A proline in one of the target's helices lay at the heart of the binding site, surrounded in the starting model by aromatic side chains from both chains of an antibody Fv. The target was an XRE family transcriptional regulator from Adonisia turfae CCMR0082, or possibly one domain of it. All structures and binding outcomes were computed, and none was measured experimentally.

Target sequence: MIIFRIAEIMTRYKVTVADLANELEIQPNTVSQWRVGKSKPSIDKLNRIMNAIEDIGDSQQLELFPLNINDILSWKTEKQQKAS

Starting Fv: VH: EVQLQESGAELVRPGTSVKMSCKAAGYDFTKYDYGWVKQRPGHGLEWIGDIAPDFDDINYNEKFKGKATLTADTSSSTAYMQLSSLTSEDSALYYCARYRYPGNQLDAYWGQGTLVTVSA VL: DIVMTQSPASLSASVGETVTITCRASENVEEFLTWYQQKQGKSPQLLVYNGDSLAEGVPSRFSGSGSGTQFSLKINSLQPEDFGSYYCQHYFIAPLTFGTGTKLEIK

The predicted pose of the binder on its target:
Amino acid sequence: MIIFRIAEIMTRYKVTVADLANELEIQPNTVSQWRVGKSKPSIDKLNRIMNAIEDIGDSQQLELFPLNINDILSWKTEKQQKAS
Amino acid sequence: EVQLQESGAELVRPGTSVKMSCKAAGYDFTKYDYGWVKQRPGHGLEWIGDIAPDFDDINYNEKFKGKATLTADTSSSTAYMQLSSLTSEDSALYYCARYRYPGNQLDAYWGQGTLVTVSA
Amino acid sequence: DIVMTQSPASLSASVGETVTITCRASENVEEFLTWYQQKQGKSPQLLVYNGDSLAEGVPSRFSGSGSGTQFSLKINSLQPEDFGSYYCQHYFIAPLTFGTGTKLEIK
Repeated sequence: MIIFRIAEIMTRYKVTVADLANELEIQPNTVSQWRVGKSKPSIDKLNRIMNAIEDIGDSQQLELFPLNINDILSWKTEKQQKAS
Repeated sequence: EVQLQESGAELVRPGTSVKMSCKAAGYDFTKYDYGWVKQRPGHGLEWIGDIAPDFDDINYNEKFKGKATLTADTSSSTAYMQLSSLTSEDSALYYCARYRYPGNQLDAYWGQGTLVTVSA
Repeated sequence: DIVMTQSPASLSASVGETVTITCRASENVEEFLTWYQQKQGKSPQLLVYNGDSLAEGVPSRFSGSGSGTQFSLKINSLQPEDFGSYYCQHYFIAPLTFGTGTKLEIK
């Protein structure tokens, strides 16, 4: 299963729903639904999302923890899911 | 120019389906999201769901899943809602509305409403 | 689902009075709240978005305030055209629920 970890990324870089929705020019409820795991963006939107976070995220946090695709997506196998 | 035109009133029997339309004019249909709202006397306004043609995204109020089906046809600049398995509880005025969120603002406009009457 | 509760349900006031309508959300909706006015037989019209921002063309006697779970719509110096129904709606997360409504009548 592929997990979209936007909630953790937004927290780390101090990006609110309002900040991200405004930067992407999308509905706030769309970002909220990503954050709580009700929906996921299409793969071709990930580049826009990562660029948005890099542009508007907390500069100190971005310097300490450079944004990486491995931070936003994780893969859990069926074996890992059953054990947790 | 009418920016958002809803289809005309419907008188229908219980157990049937009805499909209503919401046609955009004078702007790019694909730049907006289209929402549907139910209004009955004494029941206020109920959000049914919305469809975003540009993102192929559809969101339903769980209360209306299985009752309402939202679609959009970009070639005709028209959003549709179908209501299935009609009962007297479905008799209402149904609005479509268009929304756009440019730069932390809200651009919203509502159609005139489609009256649906379910009668035996 | 986030429940939106408006108070009062109905209100009588005279032209020239100032009234305040409140909207309470059962969960934090941040600033993502609209106010709509609906006159009898007409479609809802946007008054306020983001809790406190006036929509284009809305008279300055309308003002919105609040965030999170508590919101207010204030109408200063009521005019005859201000009587009708008022609804809040959040747009933070689906379902995008409306408030219970407030009917503003002439005294």

Numbering is sequential along each chain, and binder residues are labelled heavy-chain or light-chain. The proline, target Pro28, contacted heavy-chain Tyr101 and light-chain Phe32 and Tyr91. Nearby, heavy-chain Asp33 hydrogen-bonded to target Gln27, and the light-chain CDR3 ran along the helix bearing target Asn29, Ser32 and Gln33. Each mutant was built on the best design so far and compared with it.

## Mutant 1

The heavy-chain Tyr101→Thr/light-chain Glu30→Asp variant probably bound about as strongly as the starting design and was not kept. In heavy-chain CDR3, the small threonine still reached target Gln27 but no longer covered Pro28. In light-chain CDR1, the shorter acid lost the salt bridge to target Arg35. A new salt bridge between heavy-chain Asp57 and target Lys45 may have offset these losses.

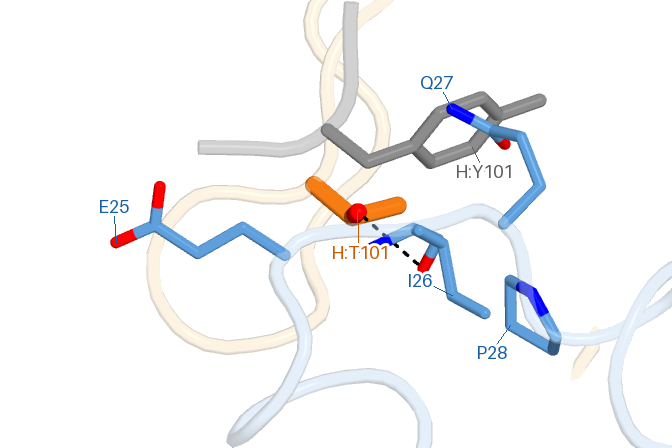
Heavy-chain Tyr101→Thr beside target Gln27 and Pro28, with the old side chain gray, the new one orange and target residues blue. Throughout, dashed lines are the polar contacts of just the one model drawn; some don't hold up in repeat predictions, and the text doesn't count them.

## Mutant 2

With heavy-chain Tyr99→Leu, the binder likely ranked above the starting design, and the mutation was carried forward. The tyrosine in CDR3 had made no stable contact with the target, whereas leucine rested against target Gln27. A compact, branched hydrocarbon may have fitted the glutamine's methylene groups better than a rigid ring.

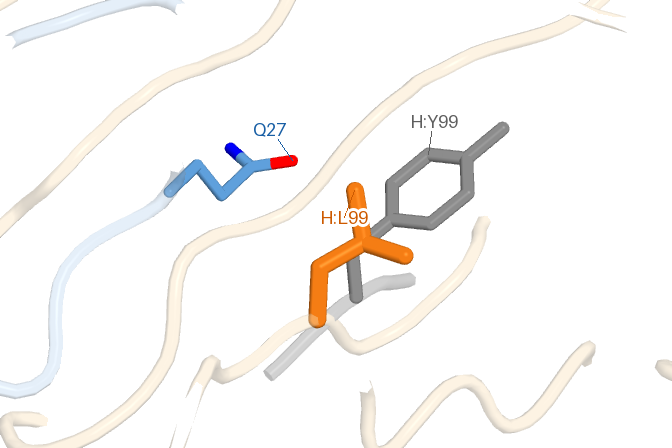
Heavy-chain Tyr99→Leu beside target Gln27.

## Mutant 3

Predicted affinity following heavy-chain Asp54→Asn/Tyr101→His turned out lower. In CDR2, the aspartate had formed a salt bridge with target Arg48 and a backbone hydrogen bond to Lys45; the neutral asparagine instead hydrogen-bonded to target Glu25. Histidine gave up the tyrosine's contacts with target Ala21 and Pro28 and only grazed Asn22. Heavy-chain Arg100 also lost its salt bridge to target Glu25. Either mutation could have been responsible.

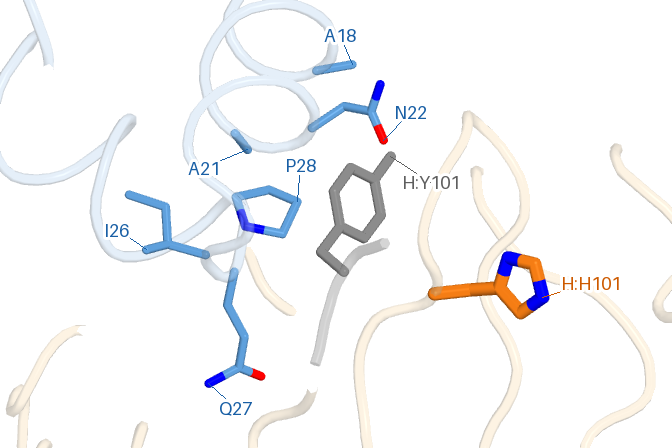
Heavy-chain Tyr101→His near target Ala21, Asn22 and Pro28.

## Mutant 4

The light-chain Ile93→Tyr variant's predicted affinity decreased sharply. The isoleucine in CDR3 had nestled against target Gln33, Val36 and Lys38. With tyrosine, the complex could not be modelled reliably, so the new contacts were unknown. The ring may have been too bulky for this space.

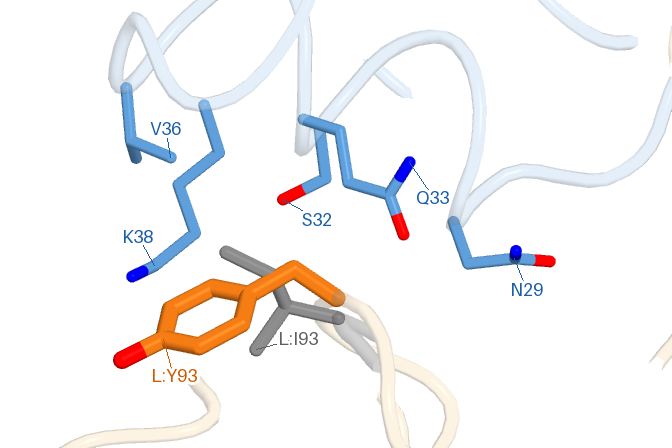
Light-chain Ile93→Tyr near target Gln33, Val36 and Lys38.

## Mutant 5

Predicted binding with heavy-chain Asp33→His/Tyr101→Glu worsened greatly. Histidine in CDR1 still touched target Gln27 but lacked the aspartate's hydrogen bond. Glutamate, a poor chemical match for target Ala21 and Pro28, made no lasting contact. The surrounding CDR3 also lost its hold: heavy-chain Arg100 parted from target Glu25, and heavy-chain Gly103 and Asn104 lost backbone hydrogen bonds to target Asn22. The effects of the two mutations could not be separated.

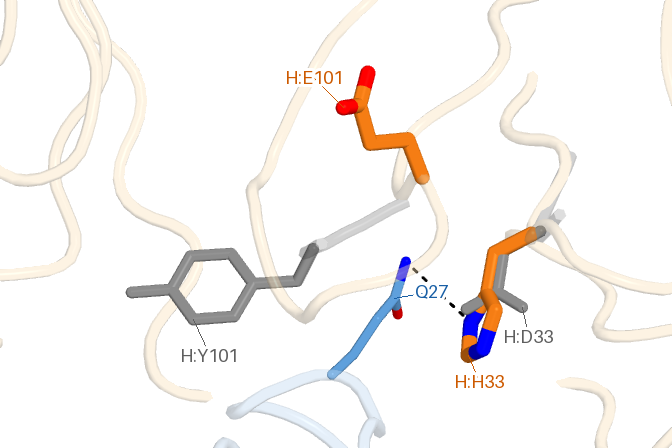
Heavy-chain Asp33→His/Tyr101→Glu with target Gln27, the old binder overlaid on the new pose.

## Mutant 6

Heavy-chain Pro102→Asn brought no predicted change from the best design so far and was not adopted. The CDR3 proline had only brushed target Asn22, while asparagine lay against Glu25. That gain may have been cancelled as heavy-chain Asn59 lost its hydrogen bond to target Gln33 and heavy-chain Asn104 stopped resting on target Asn22.

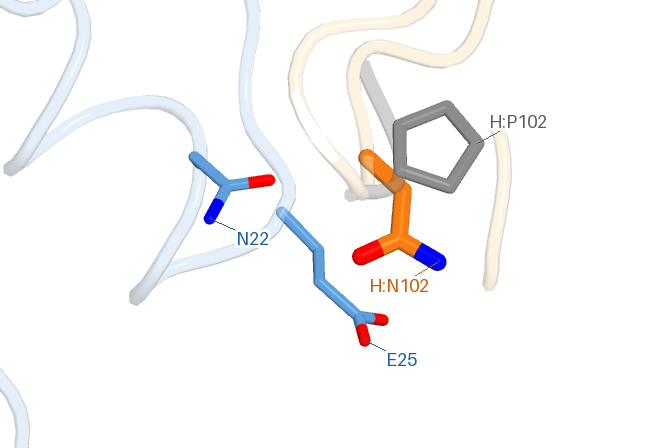
Heavy-chain Pro102→Asn near target Asn22 and Glu25.

## Mutant 7

The heavy-chain Asn59→Lys variant probably bound as strongly as the best design so far, which was retained. The CDR2 asparagine had hydrogen-bonded to target Gln33. The longer lysine bonded to target Asn29 and Thr30 and lay along Asn29 and Gln33. The cost of confining a flexible, charged side chain may have balanced the added contacts.

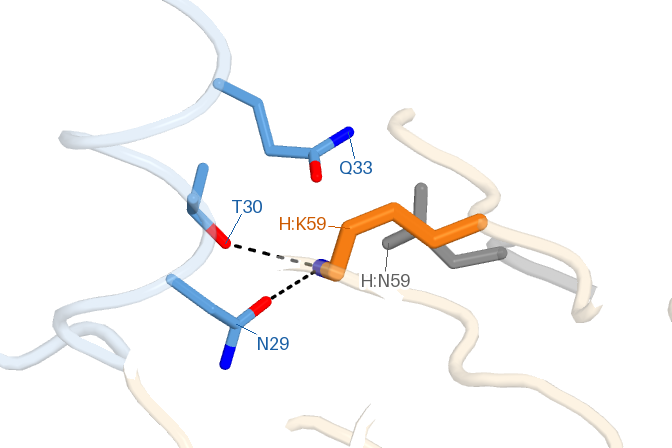
Heavy-chain Asn59→Lys near target Asn29, Thr30 and Gln33.

## Mutant 8

With heavy-chain Asp50→Ile, the binder likely ranked alongside the best design so far and did not replace it. Both side chains at this CDR2 position made only marginal contact with target Gln27 and Asn29, which may explain why removing the charge mattered little. Heavy-chain Asn104 lost its packing against target Asn22 without evident cost.

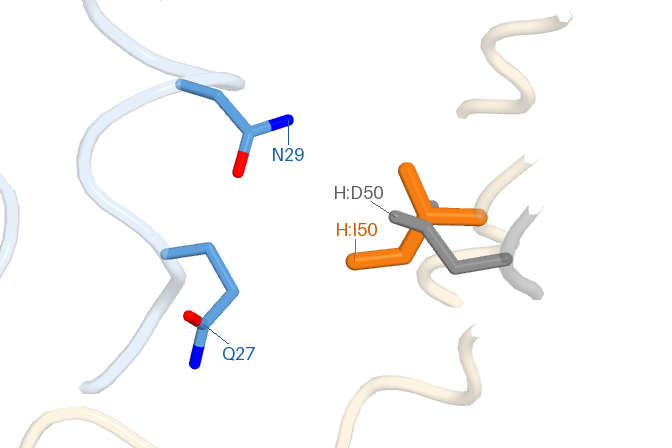
Heavy-chain Asp50→Ile near target Gln27 and Asn29.

## Mutant 9

Computed affinity following heavy-chain Pro102→Lys turned out higher, and the mutation joined heavy-chain Leu99 in the best design so far. Where proline had skimmed target Asn22, lysine lay against Glu25 and formed a salt bridge with it, which the neutral asparagine could not do.

The wider interface also shifted. Heavy-chain Asp50 gained a hydrogen bond to target Asn29, heavy-chain Asp57 met target Thr30, and heavy-chain Asn59 moved its hydrogen bond from target Gln33 to Thr30. Packing was lost between heavy-chain Asn104 and target Asn22, and between light-chain Ile93 and target Gln33. The benefit could have come from this resettling as much as from the charge.

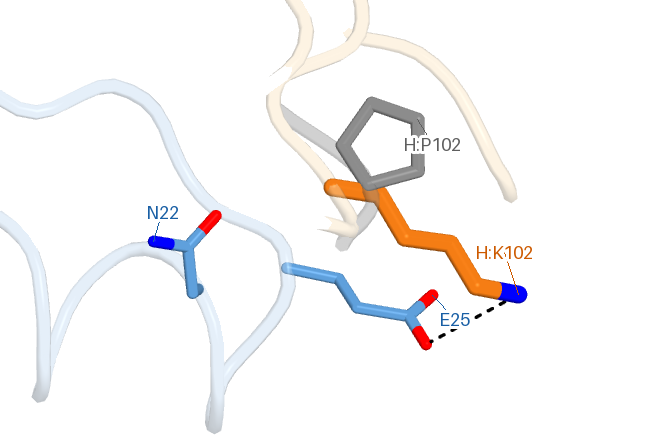
Heavy-chain Pro102→Lys near target Asn22 and Glu25.

## Mutant 10

The heavy-chain Asn59→Asp/light-chain Tyr91→Ser variant's expected affinity decreased steeply. Aspartate hydrogen-bonded to target Gln33 instead of Thr30. Serine preserved the backbone hydrogen bond to target Asn29 but had no ring to cover Pro28. Heavy-chain Asp33, Asp50 and Asp57 lost interactions with target Gln27, Asn29 and Thr30, respectively. Light-chain Phe92 and Ile93 gained packing against target Ser32, Gln33 and Lys38, evidently too little to compensate. Uncovering the proline and adding an acid near other acids were both plausible causes.

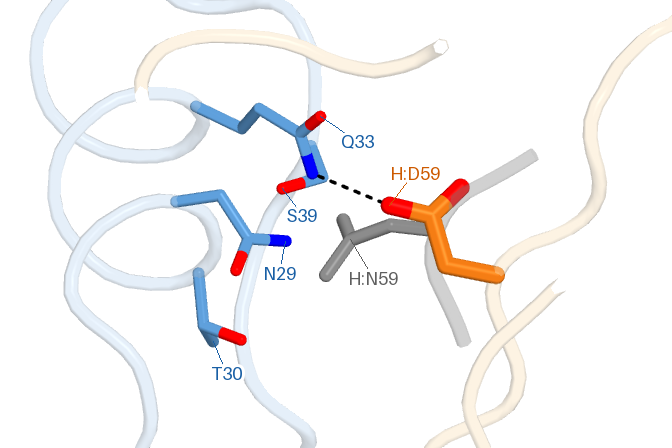
Heavy-chain Asn59→Asp near target Asn29, Thr30 and Gln33.

## Mutant 11

Modelled binding with heavy-chain Gln105→Lys held, and the best design so far stayed unchanged. Neither side chain at this CDR3 position engaged the target consistently, so the added charge apparently had no partner.

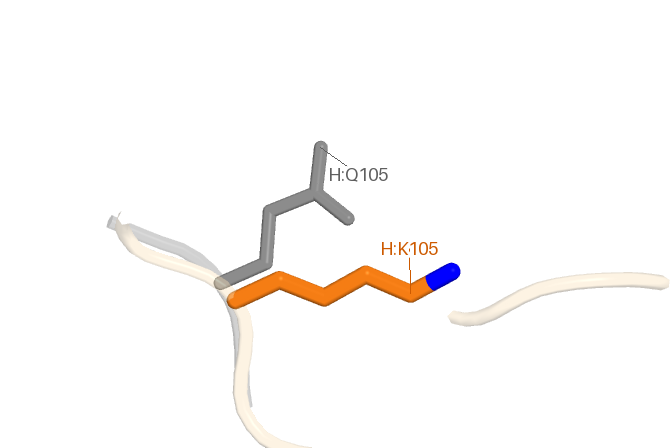
Heavy-chain Gln105→Lys, with no target residue close enough to be drawn.

## Mutant 12

Light-chain Glu30→Leu represented no predicted change from the best design so far and was set aside. The glutamate's salt bridge to target Arg35 disappeared, and leucine found no contact in its place. The ion pair probably contributed little, as is common where water competes for charges at an interface edge.

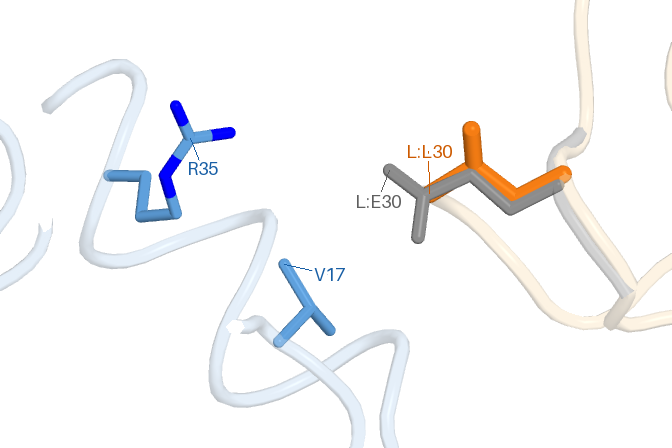
Light-chain Glu30→Leu near target Val17 and Arg35.

## Mutant 13

The heavy-chain Asp28→Thr variant probably bound as strongly as the best design so far and was not kept. This CDR1 position made no persistent target contact with either residue, and its charge appeared unimportant.

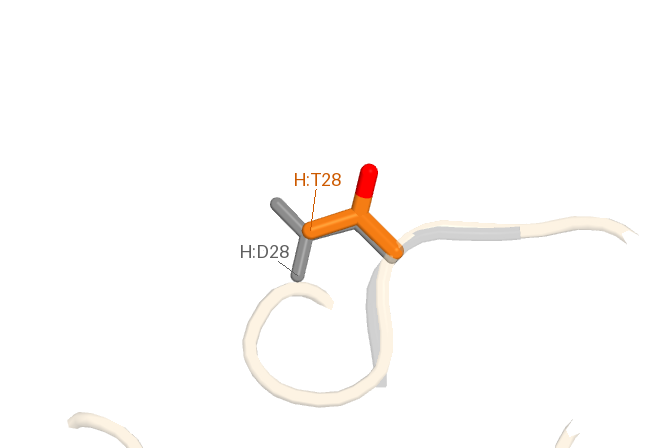
Heavy-chain Asp28→Thr, with no target residue near enough to be shown.

## Mutant 14

With heavy-chain Tyr101→Phe, the binder likely ranked below the best design so far. The ring still covered target Ala21, Asn22 and Pro28, but removing the hydroxyl ended the contact with Gln27. A new hydrogen bond from heavy-chain Asp50 to target Gln27 did not make up for it. Reaching that glutamine may have mattered, since the tolerated threonine of mutant 1 also touched it, although in a different background.

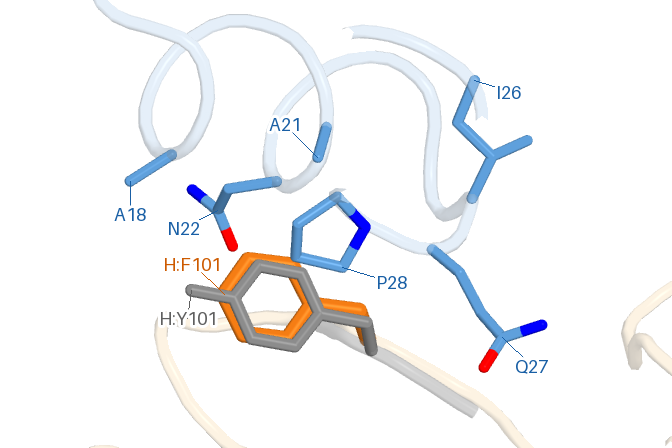
Heavy-chain Tyr101→Phe near target Ala21, Asn22, Gln27 and Pro28.

## Mutant 15

Predicted affinity following heavy-chain Asp57→Gln/Gln105→Lys turned out higher, and both mutations were carried forward. The CDR2 aspartate had touched target Thr30 and hydrogen-bonded to Trp34. The longer, neutral glutamine kept these interactions, lay against Trp34 and reached the backbone of target Lys40 with a hydrogen bond. Heavy-chain Lys105 only grazed target Asn22. Because that lysine alone had made no difference in mutant 11, the glutamine probably supplied the gain.

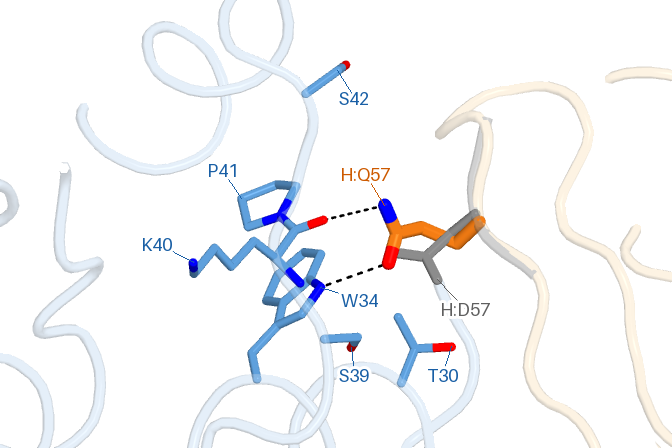
Heavy-chain Asp57→Gln near target Thr30, Trp34 and Lys40.

## Mutant 16

The light-chain Glu30→Pro variant's predicted affinity was maintained, and the mutation was not adopted. By this stage, glutamate only skirted target Val17 and Arg35, and proline had no regular contact. Like the earlier aspartate and leucine, it suggested a permissive position.

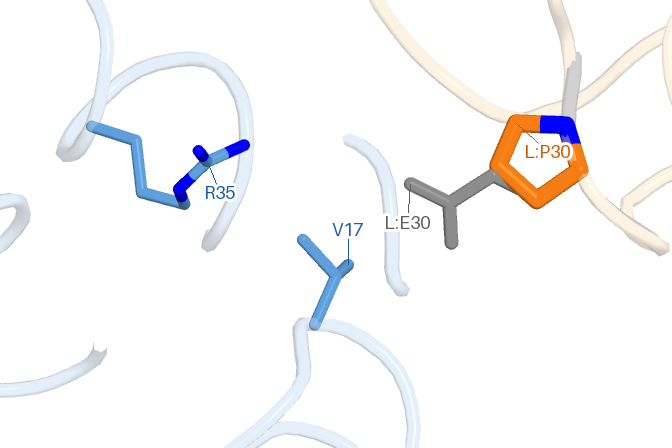
Light-chain Glu30→Pro near target Val17 and Arg35.

## Mutant 17

Computed binding with heavy-chain Lys102→Ala held, and lysine was retained. Alanine still touched target Glu25 but could not form a salt bridge. The charge was therefore probably dispensable in this background, perhaps because heavy-chain Arg100 already paired with that glutamate. The contacts did not fully explain why lysine had helped earlier when asparagine had not.

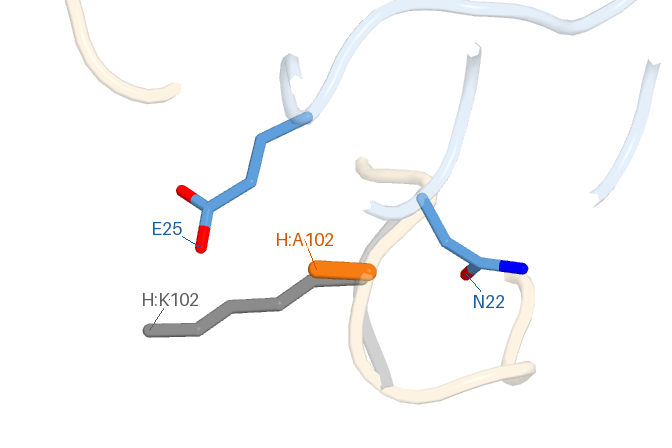
Heavy-chain Lys102→Ala near target Asn22 and Glu25.

## Mutant 18

Heavy-chain Leu99→Thr/light-chain Ile93→Thr was a predicted regression from the best design so far. Heavy-chain Thr99 hydrogen-bonded to target Gln27 in place of the leucine's packing. Light-chain Thr93 bonded to target Gln33 but gave up the isoleucine's contacts with Ser32 and Val36, while light-chain Ala94 settled against target Gln33. Trading nonpolar contact for hydrogen bonds seemed unfavorable at one or both positions.

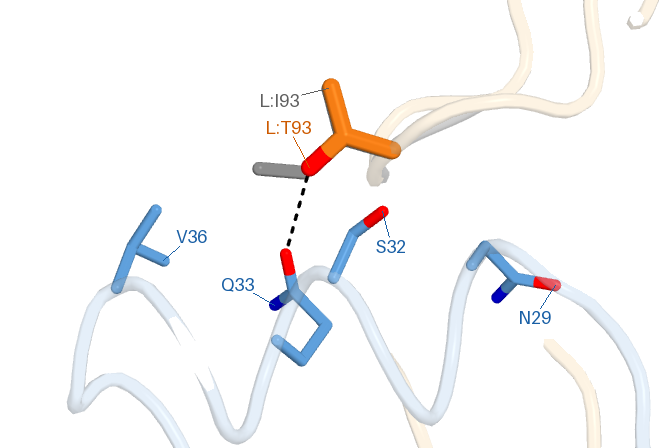
Light-chain Ile93→Thr near target Ser32, Gln33 and Val36.

## The final design

The best design overall was mutant 15, carrying heavy-chain Asp57→Gln/Tyr99→Leu/Pro102→Lys/Gln105→Lys and the original light chain. It was predicted to bind far better than the start, with a confidently modelled interface.

Final Fv: VH: EVQLQESGAELVRPGTSVKMSCKAAGYDFTKYDYGWVKQRPGHGLEWIGDIAPDFDQINYNEKFKGKATLTADTSSSTAYMQLSSLTSEDSALYYCARLRYKGNKLDAYWGQGTLVTVSA VL: DIVMTQSPASLSASVGETVTITCRASENVEEFLTWYQQKQGKSPQLLVYNGDSLAEGVPSRFSGSGSGTQFSLKINSLQPEDFGSYYCQHYFIAPLTFGTGTKLEIK

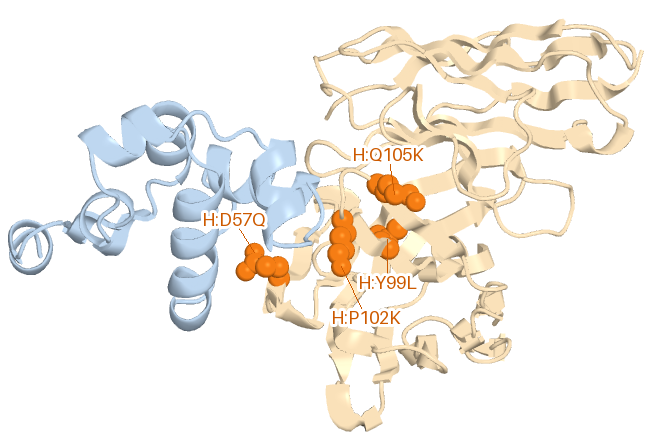
The final complex, with the target pale blue, the binder pale orange and side chains differing from the start as orange spheres.

The predictions favored aromatic cover around target Pro28, supplied by heavy-chain Tyr101 and light-chain Phe32 and Tyr91. At neighboring target Gln27, they favored leucine at heavy-chain 99, alongside the hydrogen bond from heavy-chain Asp33. Glutamine at heavy-chain 57 suited target Trp34 and the Lys40 backbone, and a medium-sized aliphatic residue at light-chain 93 suited target Val36.

Heavy-chain Phe55, never mutated, contacted a largely hydrophobic patch including target Leu24, Ile26, Trp34 and Ile49. Around it, heavy-chain Asp54 and Asp56 paired with target Arg48 and Lys45, respectively, while heavy-chain Arg100 and Lys102 met target Glu25. Alanine also served at heavy-chain 102, and heavy-chain 28 and light-chain 30 tolerated the changes tried.

The predictions argued against tyrosine at light-chain 93 and phenylalanine at heavy-chain 101. Less specifically, because the mutations came in pairs, they disfavored combinations that removed hydrogen bonds to target Gln27 while uncovering Pro28, neutralized heavy-chain Asp54, or replaced the aliphatic side chains at heavy-chain 99 and light-chain 93 with small polar ones.